# Mutating a minibinder against an ester cyclase

The target is an ester cyclase from the Terrabacteria group, possibly a single domain of it.

Target sequence: MSEQEDENTAIVRRWIETFNNPYTPQAEVDVLAPDYVAHAPGRPGPLDLEAWTQFTAAFVEAFPDLRLTVEEIFSNGDMVAARVAFRGTHRGEFQGIPPTDKQVAFSSIEIDRMVDGKVQEHWFEMDLLSLMGQLGAIPEPEHSEEASPT

Starting minibinder: MFEVPDLTGKSFEEKKKIVKEYKKIYKEMRKKGDPNLKEFRKVLMTLTYEAYKNAGGNIFYFD

Computed backbone of the complex, before any changes:
């Protein structure tokens, strides 16, 4: 990897780590580009800086002990890809679900486009089906294989 | 030089209105390449977080 690719990877890893301390928007502000946009699961369009801050506030307040662990991270050119494990306890309202006190574990994958050492564009997907199932908001998948009964 | 407005005692609707005003200012500053953009961005993010942290997490807009 180039020196710039190594630096980009370190920047994204550091950005992900800002969520593991008591979250403040100030911890994030220097990592994000002025015209930053995010593409989040379950949203019809991109999130600008204000909408991203709304999204983040909802998540961190619902799971105040949220812990993010980078499982895989690599870059190619100006793109950084990461697989991230999330753990936390559901202690605040989330998507209309009152606090359940359930512990959750789920994962996400993101791609970040880097410009001048800042995150310019962030695409992420997370395992919302697993999260909502763990919260009791939807049925969890059943084993669908039919060969076992006999 | 920019300060986060004090939201003490404001209703959620009042807080949202203030956030919308600051977002409008930020967009205009970005278009102009205003030299204070970075500092105002910090204000906008802080204001938005403070306005929405107690709103119950209703951030998905599926229609």
């Amino acid at each position: 990897m180039s020196e710039q690719e190594d630096e980009n990877t370190a920047i994204v890893r550091r950005w992900i780590e800002t969520f593991n301390n008591p979250y403040t928007p100030q911890a994030e502000v220097d990592v994000l580009a002025p015209d930053y946009v995010a593409h989040a699961p379950g949203r019809p369009g991109p999130l600008d800086l204000e909408a991203w801050t709304q999204f983040t506030a909802a998540f961190v307040e619902a799971f105040p002990d949220l812990r993010l662990t980078v499982e895989e991270i690599f870059s190619n050119g100006d793109m950084v890809a990461a697989r991230v494990a999330f753990r936390g306890t559901h202690r605040g309202e989330f998507q209309g679900i009152p606090p359940t006190d359930k512990q959750v574990a789920f994962s996400s994958i993101e791609i970040d486009r880097m410009v001048d050492g800042k995150v310019q564009e962030h695409w992420f997907e997370m395992d919302l089906l697993s999260l909502m199932g763990q919260l009791g908001a939807i049925p969890e998948p059943e084993h669908s294989e039919e060969a076992s009964p006999t | 030089m920019f300060e986060v407005p004090d939201l003490t005692g404001k209703s959620f609707e009042e807080k949202k209105k203030i956030v919308k005003e600051y977002k409008k200012i930020y967009k205009e500053m970005r278009k102009k390449g205003d030299p204070n953009l970075k500092e105002f961005r910090k204000v906008l993010m802080t204001l938005t977080y403070e306005a929405y942290k107690n709103a119950g997490g209703n951030i998905f807009y599926f229609d």

All structures and binding effects described here come from computation rather than experiment.

## Step 1: M45E/Y49F

M45E/Y49F is predicted to be strongly deleterious. In the starting design, binder Met45 rests against target Pro25, Val29 and Leu49, while binder Tyr49 lies against target Tyr23, Pro25 and Ala57 and hydrogen-bonds to Glu61. The mutant cannot be placed reliably. Charge in a nonpolar patch and loss of the hydroxyl are both plausible causes.

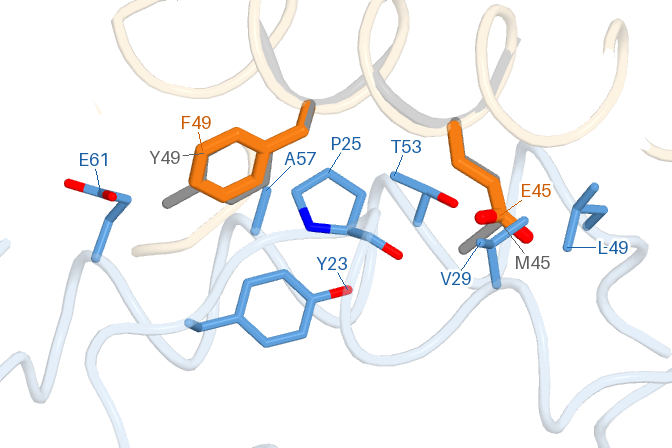
M45E/Y49F overlaid on the earlier pose near target Pro25, Val29 and Glu61, with old side chains gray, new ones orange and target residues blue. These views use one predicted model apiece and draw its polar contacts as dashes; the text follows the consensus of the predictions, so the two can differ.

## Step 2: T48I/F60G

T48I/F60G is computed to be highly unfavorable. Binder Thr48, on the second helix, meets target Glu50 and Thr53; binder Phe60, in the terminal loop, meets target Gly42, Phe55 and Gln95. No dependable complex emerges. Glycine removes an aromatic ring and loosens the backbone, although the bulkier isoleucine may also contribute.

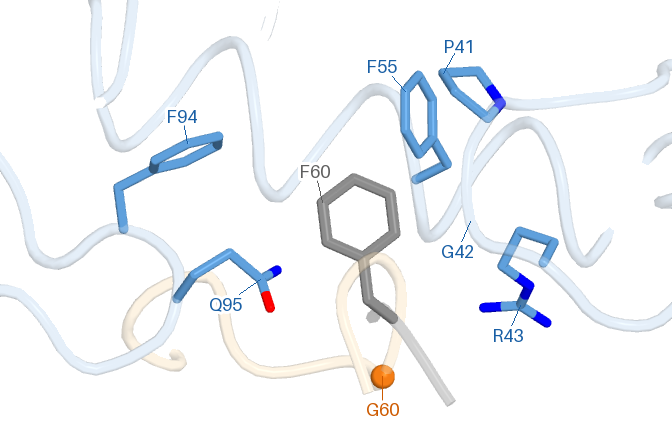
F60G near target Gly42, Phe55 and Gln95.

## Step 3: T48E/I59V

T48E/I59V underperforms badly in silico, leaving the binding mode uncertain. Glutamate at binder position 48 could be repelled by target Glu50. Binder Ile59 contacts target Phe55 and Ala58, which the shorter valine may reach less well.

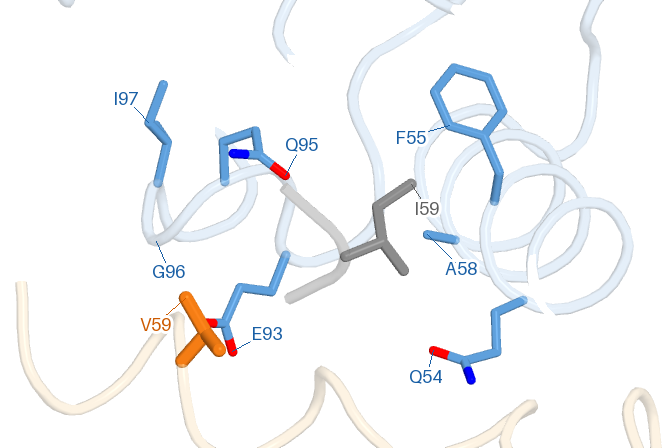
I59V overlaid on the earlier pose near target Phe55 and Ala58.

## Step 4: R30K/R41Y

R30K/R41Y is predicted to destabilize the complex. Binder Arg30 touches target Asp35, and binder Arg41 hydrogen-bonds to the backbone of target Val29, Leu32 and Ala33. The mutant's placement is unresolved. A rigid ring may fit poorly where the flexible arginine lay, but the lysine's effect cannot be separated.

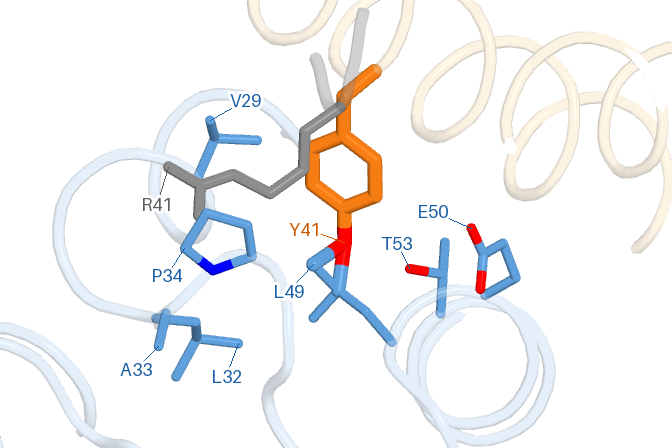
R41Y near target Val29, Leu32, Ala33 and Pro34.

## Step 5: M45E/F60D

The computed effect of M45E/F60D is severely unfavorable. Both mutations replace hydrophobic binder side chains with carboxylates, one facing target Val29 and Leu49, the other formerly facing target Phe55. No trustworthy model results, perhaps because burying charges without partners is costly.

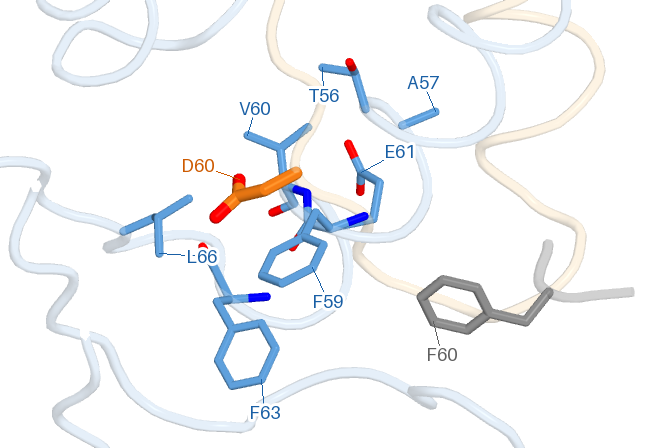
F60D overlaid on the earlier pose, with target Ala57, Phe59, Val60 and Glu61.

## Step 6: L37I/Y49N

L37I/Y49N is predicted to be very deleterious. Binder Leu37 only grazes target Pro34, so suspicion falls more on position 49, where asparagine is probably too short to cover target Tyr23 and Pro25 and reach Glu61. Without a reliable mutant structure, this remains an inference.

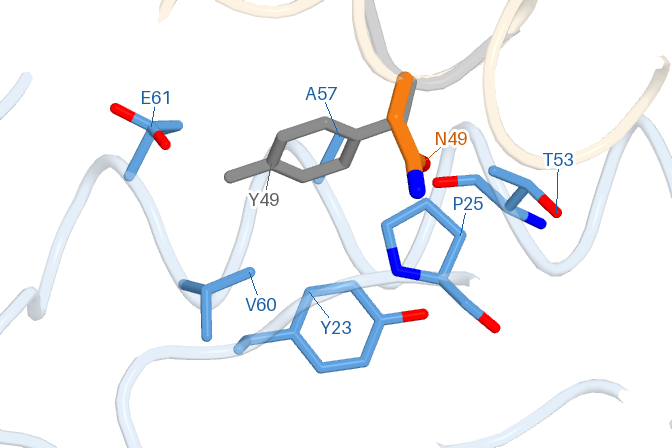
Y49N overlaid on the earlier pose near target Tyr23, Pro25 and Glu61.

## Step 7: M45D/Y52V

In silico, M45D/Y52V underperforms by a wide margin and finds no convincing placement. Aspartate again brings charge to the nonpolar site of binder Met45. Valine can reproduce neither the broad contact nor the hydrogen bond that binder Tyr52 makes with target Gln54.

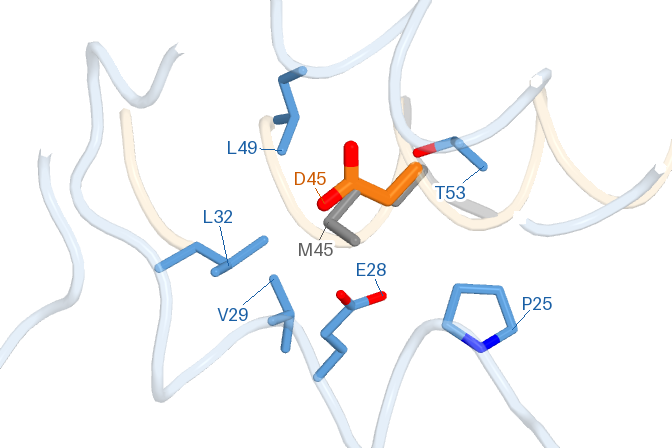
M45D overlaid on the earlier pose near target Pro25, Val29 and Leu49.

## Step 8: V19Y/F62Y

V19Y/F62Y is predicted to destabilize the complex greatly. Binder Val19, on the first helix, contacts target Glu50, while binder Phe62 only brushes target Arg43 and Gln95. The mutant's orientation is uncertain. Tyrosine might crowd position 19, but these contacts do not establish a cause.

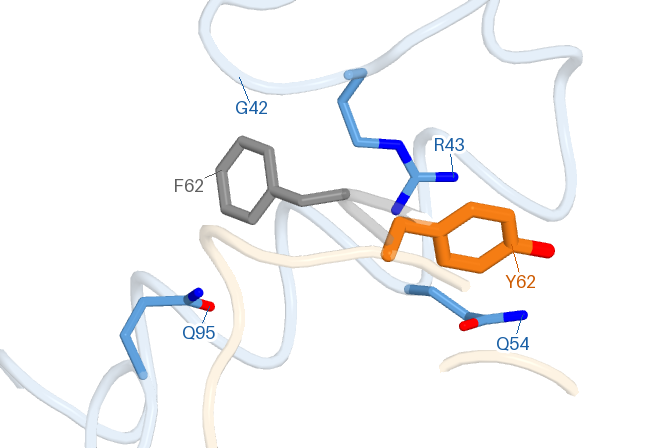
F62Y overlaid on the earlier pose near target Arg43 and Gln95.

## Step 9: M45Y/F60S

M45Y/F60S is computed to be strongly unfavorable, with no well-defined complex. Tyrosine may lack the flexibility with which binder Met45 fits among target Pro25, Val29 and Leu49. Serine, like glycine and aspartate before it, removes the ring that binder Phe60 presents to target Phe55.

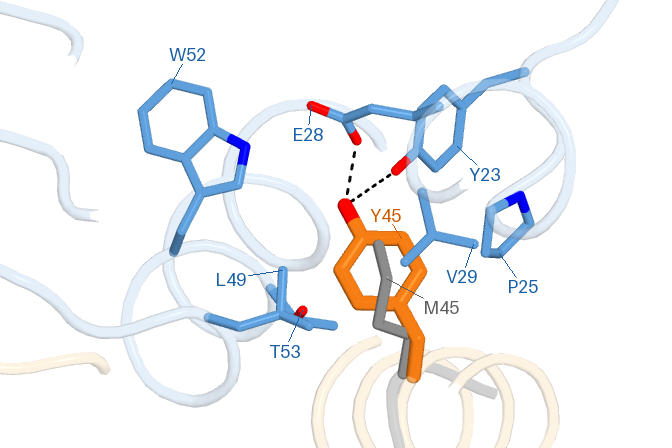
M45Y near target Pro25, Val29 and Leu49.

## Step 10: K23F/Y49F

For K23F/Y49F, the predicted effect is heavily deleterious. Binder Lys23 forms salt bridges with target Asp48 and Glu50, and binder Tyr49 hydrogen-bonds to target Glu61. Phenylalanine supports neither interaction, which may explain why the mutant cannot be positioned with confidence.

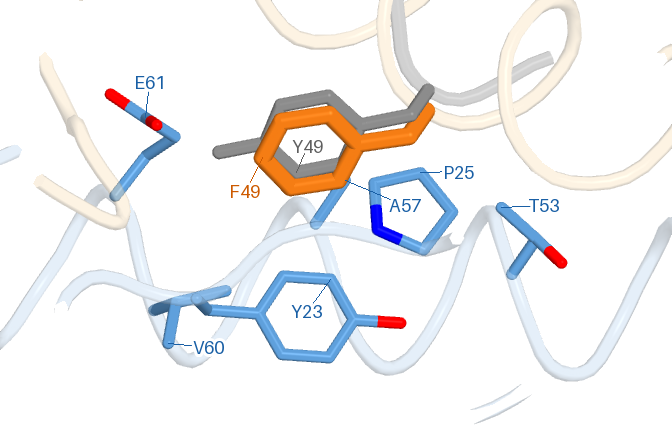
Y49F overlaid on the earlier pose near target Tyr23, Pro25 and Glu61.

## Step 11: Y49E/I59V

Y49E/I59V greatly underperforms in silico and yields no credible arrangement. Glutamate removes the ring of binder Tyr49 and would put negative charge near target Glu61. Valine also shortens binder Ile59 beside target Phe55, so neither mutation can be blamed alone. The starting sequence remains the working design.

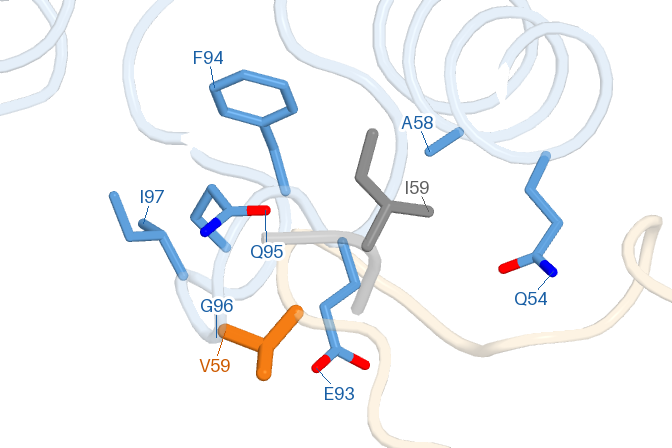
I59V overlaid on the earlier pose near target Ala58, Phe94 and Gln95.

## Step 12: L44F/T48V

L44F/T48V is predicted to be beneficial and becomes the working design. Binder Leu44 has no persistent target contact, whereas Phe44 reaches target Glu50. Binder Val48 retains threonine's contacts with target Glu50 and Thr53, exchanging a hydroxyl for a methyl at nearly the same size. Added nonpolar packing probably helps, though neither mutation is tested alone.

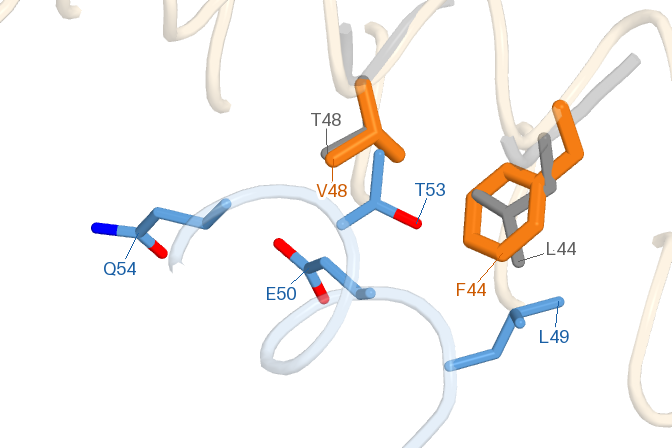
L44F/T48V near target Glu50 and Thr53.

## Step 13: N36D/R41Q

N36D/R41Q is computed to be strongly favorable and is carried forward. Binder loop position 36 makes no lasting target contact before or after. Binder Gln41 still lies against target Val29 and Leu49 but gives up arginine's hydrogen bonds to the backbone of target Val29 and Leu32. Elsewhere, binder Tyr26 gains packing against target Pro34, and binder Tyr61 loses contact with target Pro44.

These contacts do not explain so large a gain. Glutamine may fit more easily than arginine or tyrosine, or aspartate may steady the start of the binder's second helix.

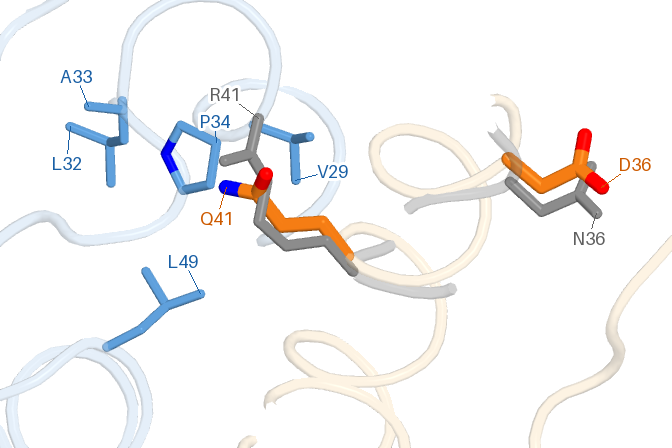
N36D/R41Q with target Val29, Leu32, Pro34 and Leu49.

## Step 14: Y26F/I59L

Y26F/I59L is predicted to be neutral and is not retained. Binder Phe26 keeps its packing against target Pro34 and Leu49 but loses the hydrogen bond to the Pro34 backbone; binder Arg30 gains one, possibly compensating. Binder Leu59 preserves isoleucine's contacts in the working design: packing against target Phe55, Ala58, Phe59 and Phe94, and backbone hydrogen bonds to Arg43 and Gln95. This pocket appears to accept either isomer.

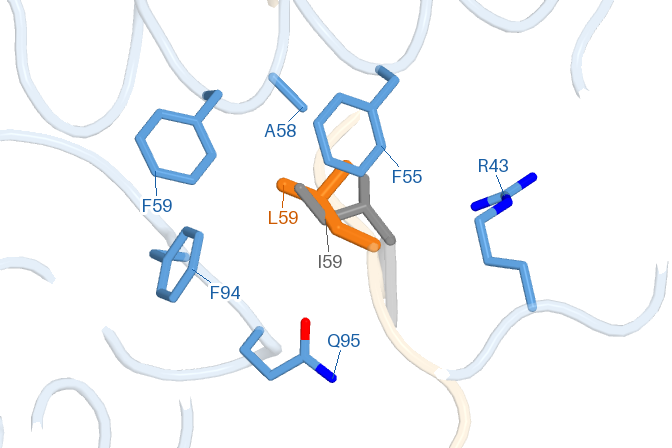
I59L among target Phe55, Ala58, Phe59 and Phe94.

## Step 15: K23R/N58V

K23R/N58V is predicted to destabilize the complex substantially and is discarded. Binder Arg23 keeps the salt bridge to target Glu50 but loses the one to Asp48, while binder Val58 touches target Gln95 as asparagine did. Binder Val19 also loses contact with target Glu50, and binder Tyr26 no longer packs against target Pro34 and Leu49. The larger arginine may displace the first helix, though valine could also strain the loop.

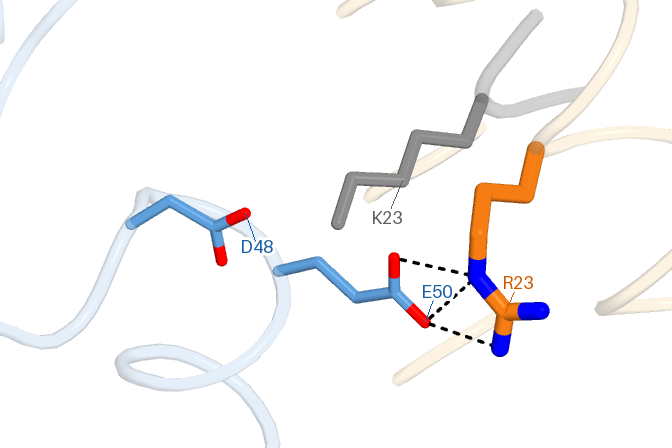
K23R beside target Asp48 and Glu50.

## Step 16: K53L/I59Q

K53L/I59Q is computed to be very unfavorable, so the working design stands. Binder Leu53 still touches target Glu61 but lacks lysine's complementary charge. Binder Gln59 keeps none of isoleucine's contacts. Binder Gly57 and Asn58 also disengage from target Glu93 and Gln95, and binder Tyr49 loses its hydrogen bond to target Glu61. A polar side chain probably cannot anchor the loop in this aromatic pocket, although K53L may share responsibility.

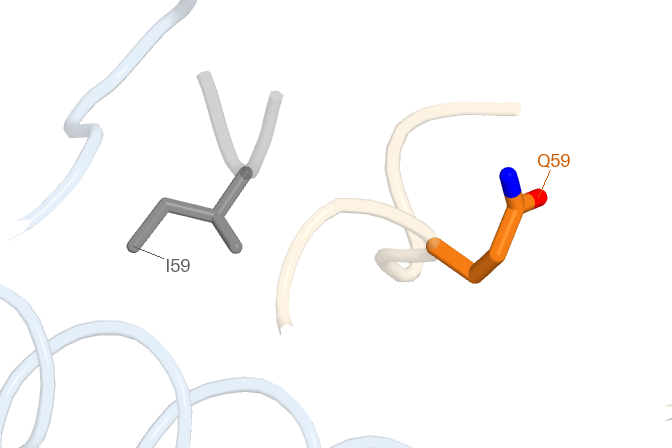
I59Q with the earlier binder overlaid on the new pose, where no target residue is close enough to be drawn.

## What the predictions favor

The best design carries N36D/R41Q/L44F/T48V. It far outperforms the starting sequence in silico, and its interface is modelled with confidence.

Final minibinder: MFEVPDLTGKSFEEKKKIVKEYKKIYKEMRKKGDPDLKEFQKVFMTLVYEAYKNAGGNIFYFD

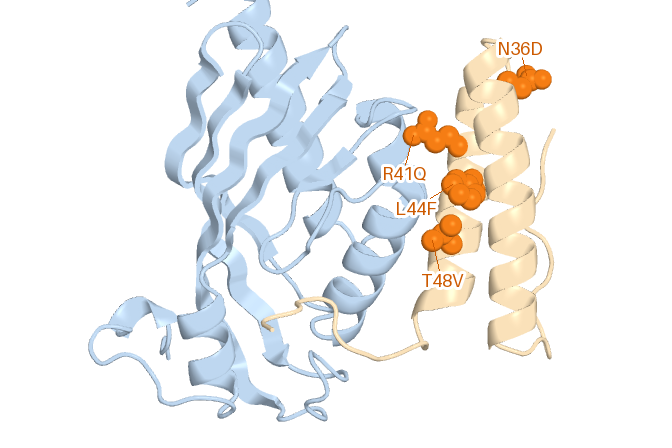
The final complex, with the target pale blue, the binder pale orange and the mutated side chains as orange spheres.

Because every step pairs two mutations, preferences at single positions are inferred. Along the binder's second helix, the predictions favor flexible, hydrophobic Met45 against target Pro25, Val29 and Leu49, and Tyr49, whose ring covers target Tyr23 and Pro25 while its hydroxyl reaches Glu61. They also favor Phe44 with compact Val48 beside target Glu50, and Gln41 together with Asp36 in the preceding loop.

The target's acidic residues appear to suit lysine partners: binder Lys23 bridges target Asp48 and Glu50, binder Lys38 pairs with target Asp30, and binder Lys53 lies against target Glu61. In the binder's terminal loop, the models favor isoleucine or leucine at 59 and phenylalanine at 60, both against target Phe55, Phe59 and Phe94.

The predictions argue against acidic side chains at binder positions 45, 48, 49 and 60, tyrosine at 41 or 45, glutamine at 59, replacing Lys23, and removing the hydroxyl of Tyr49 or the ring of Phe60.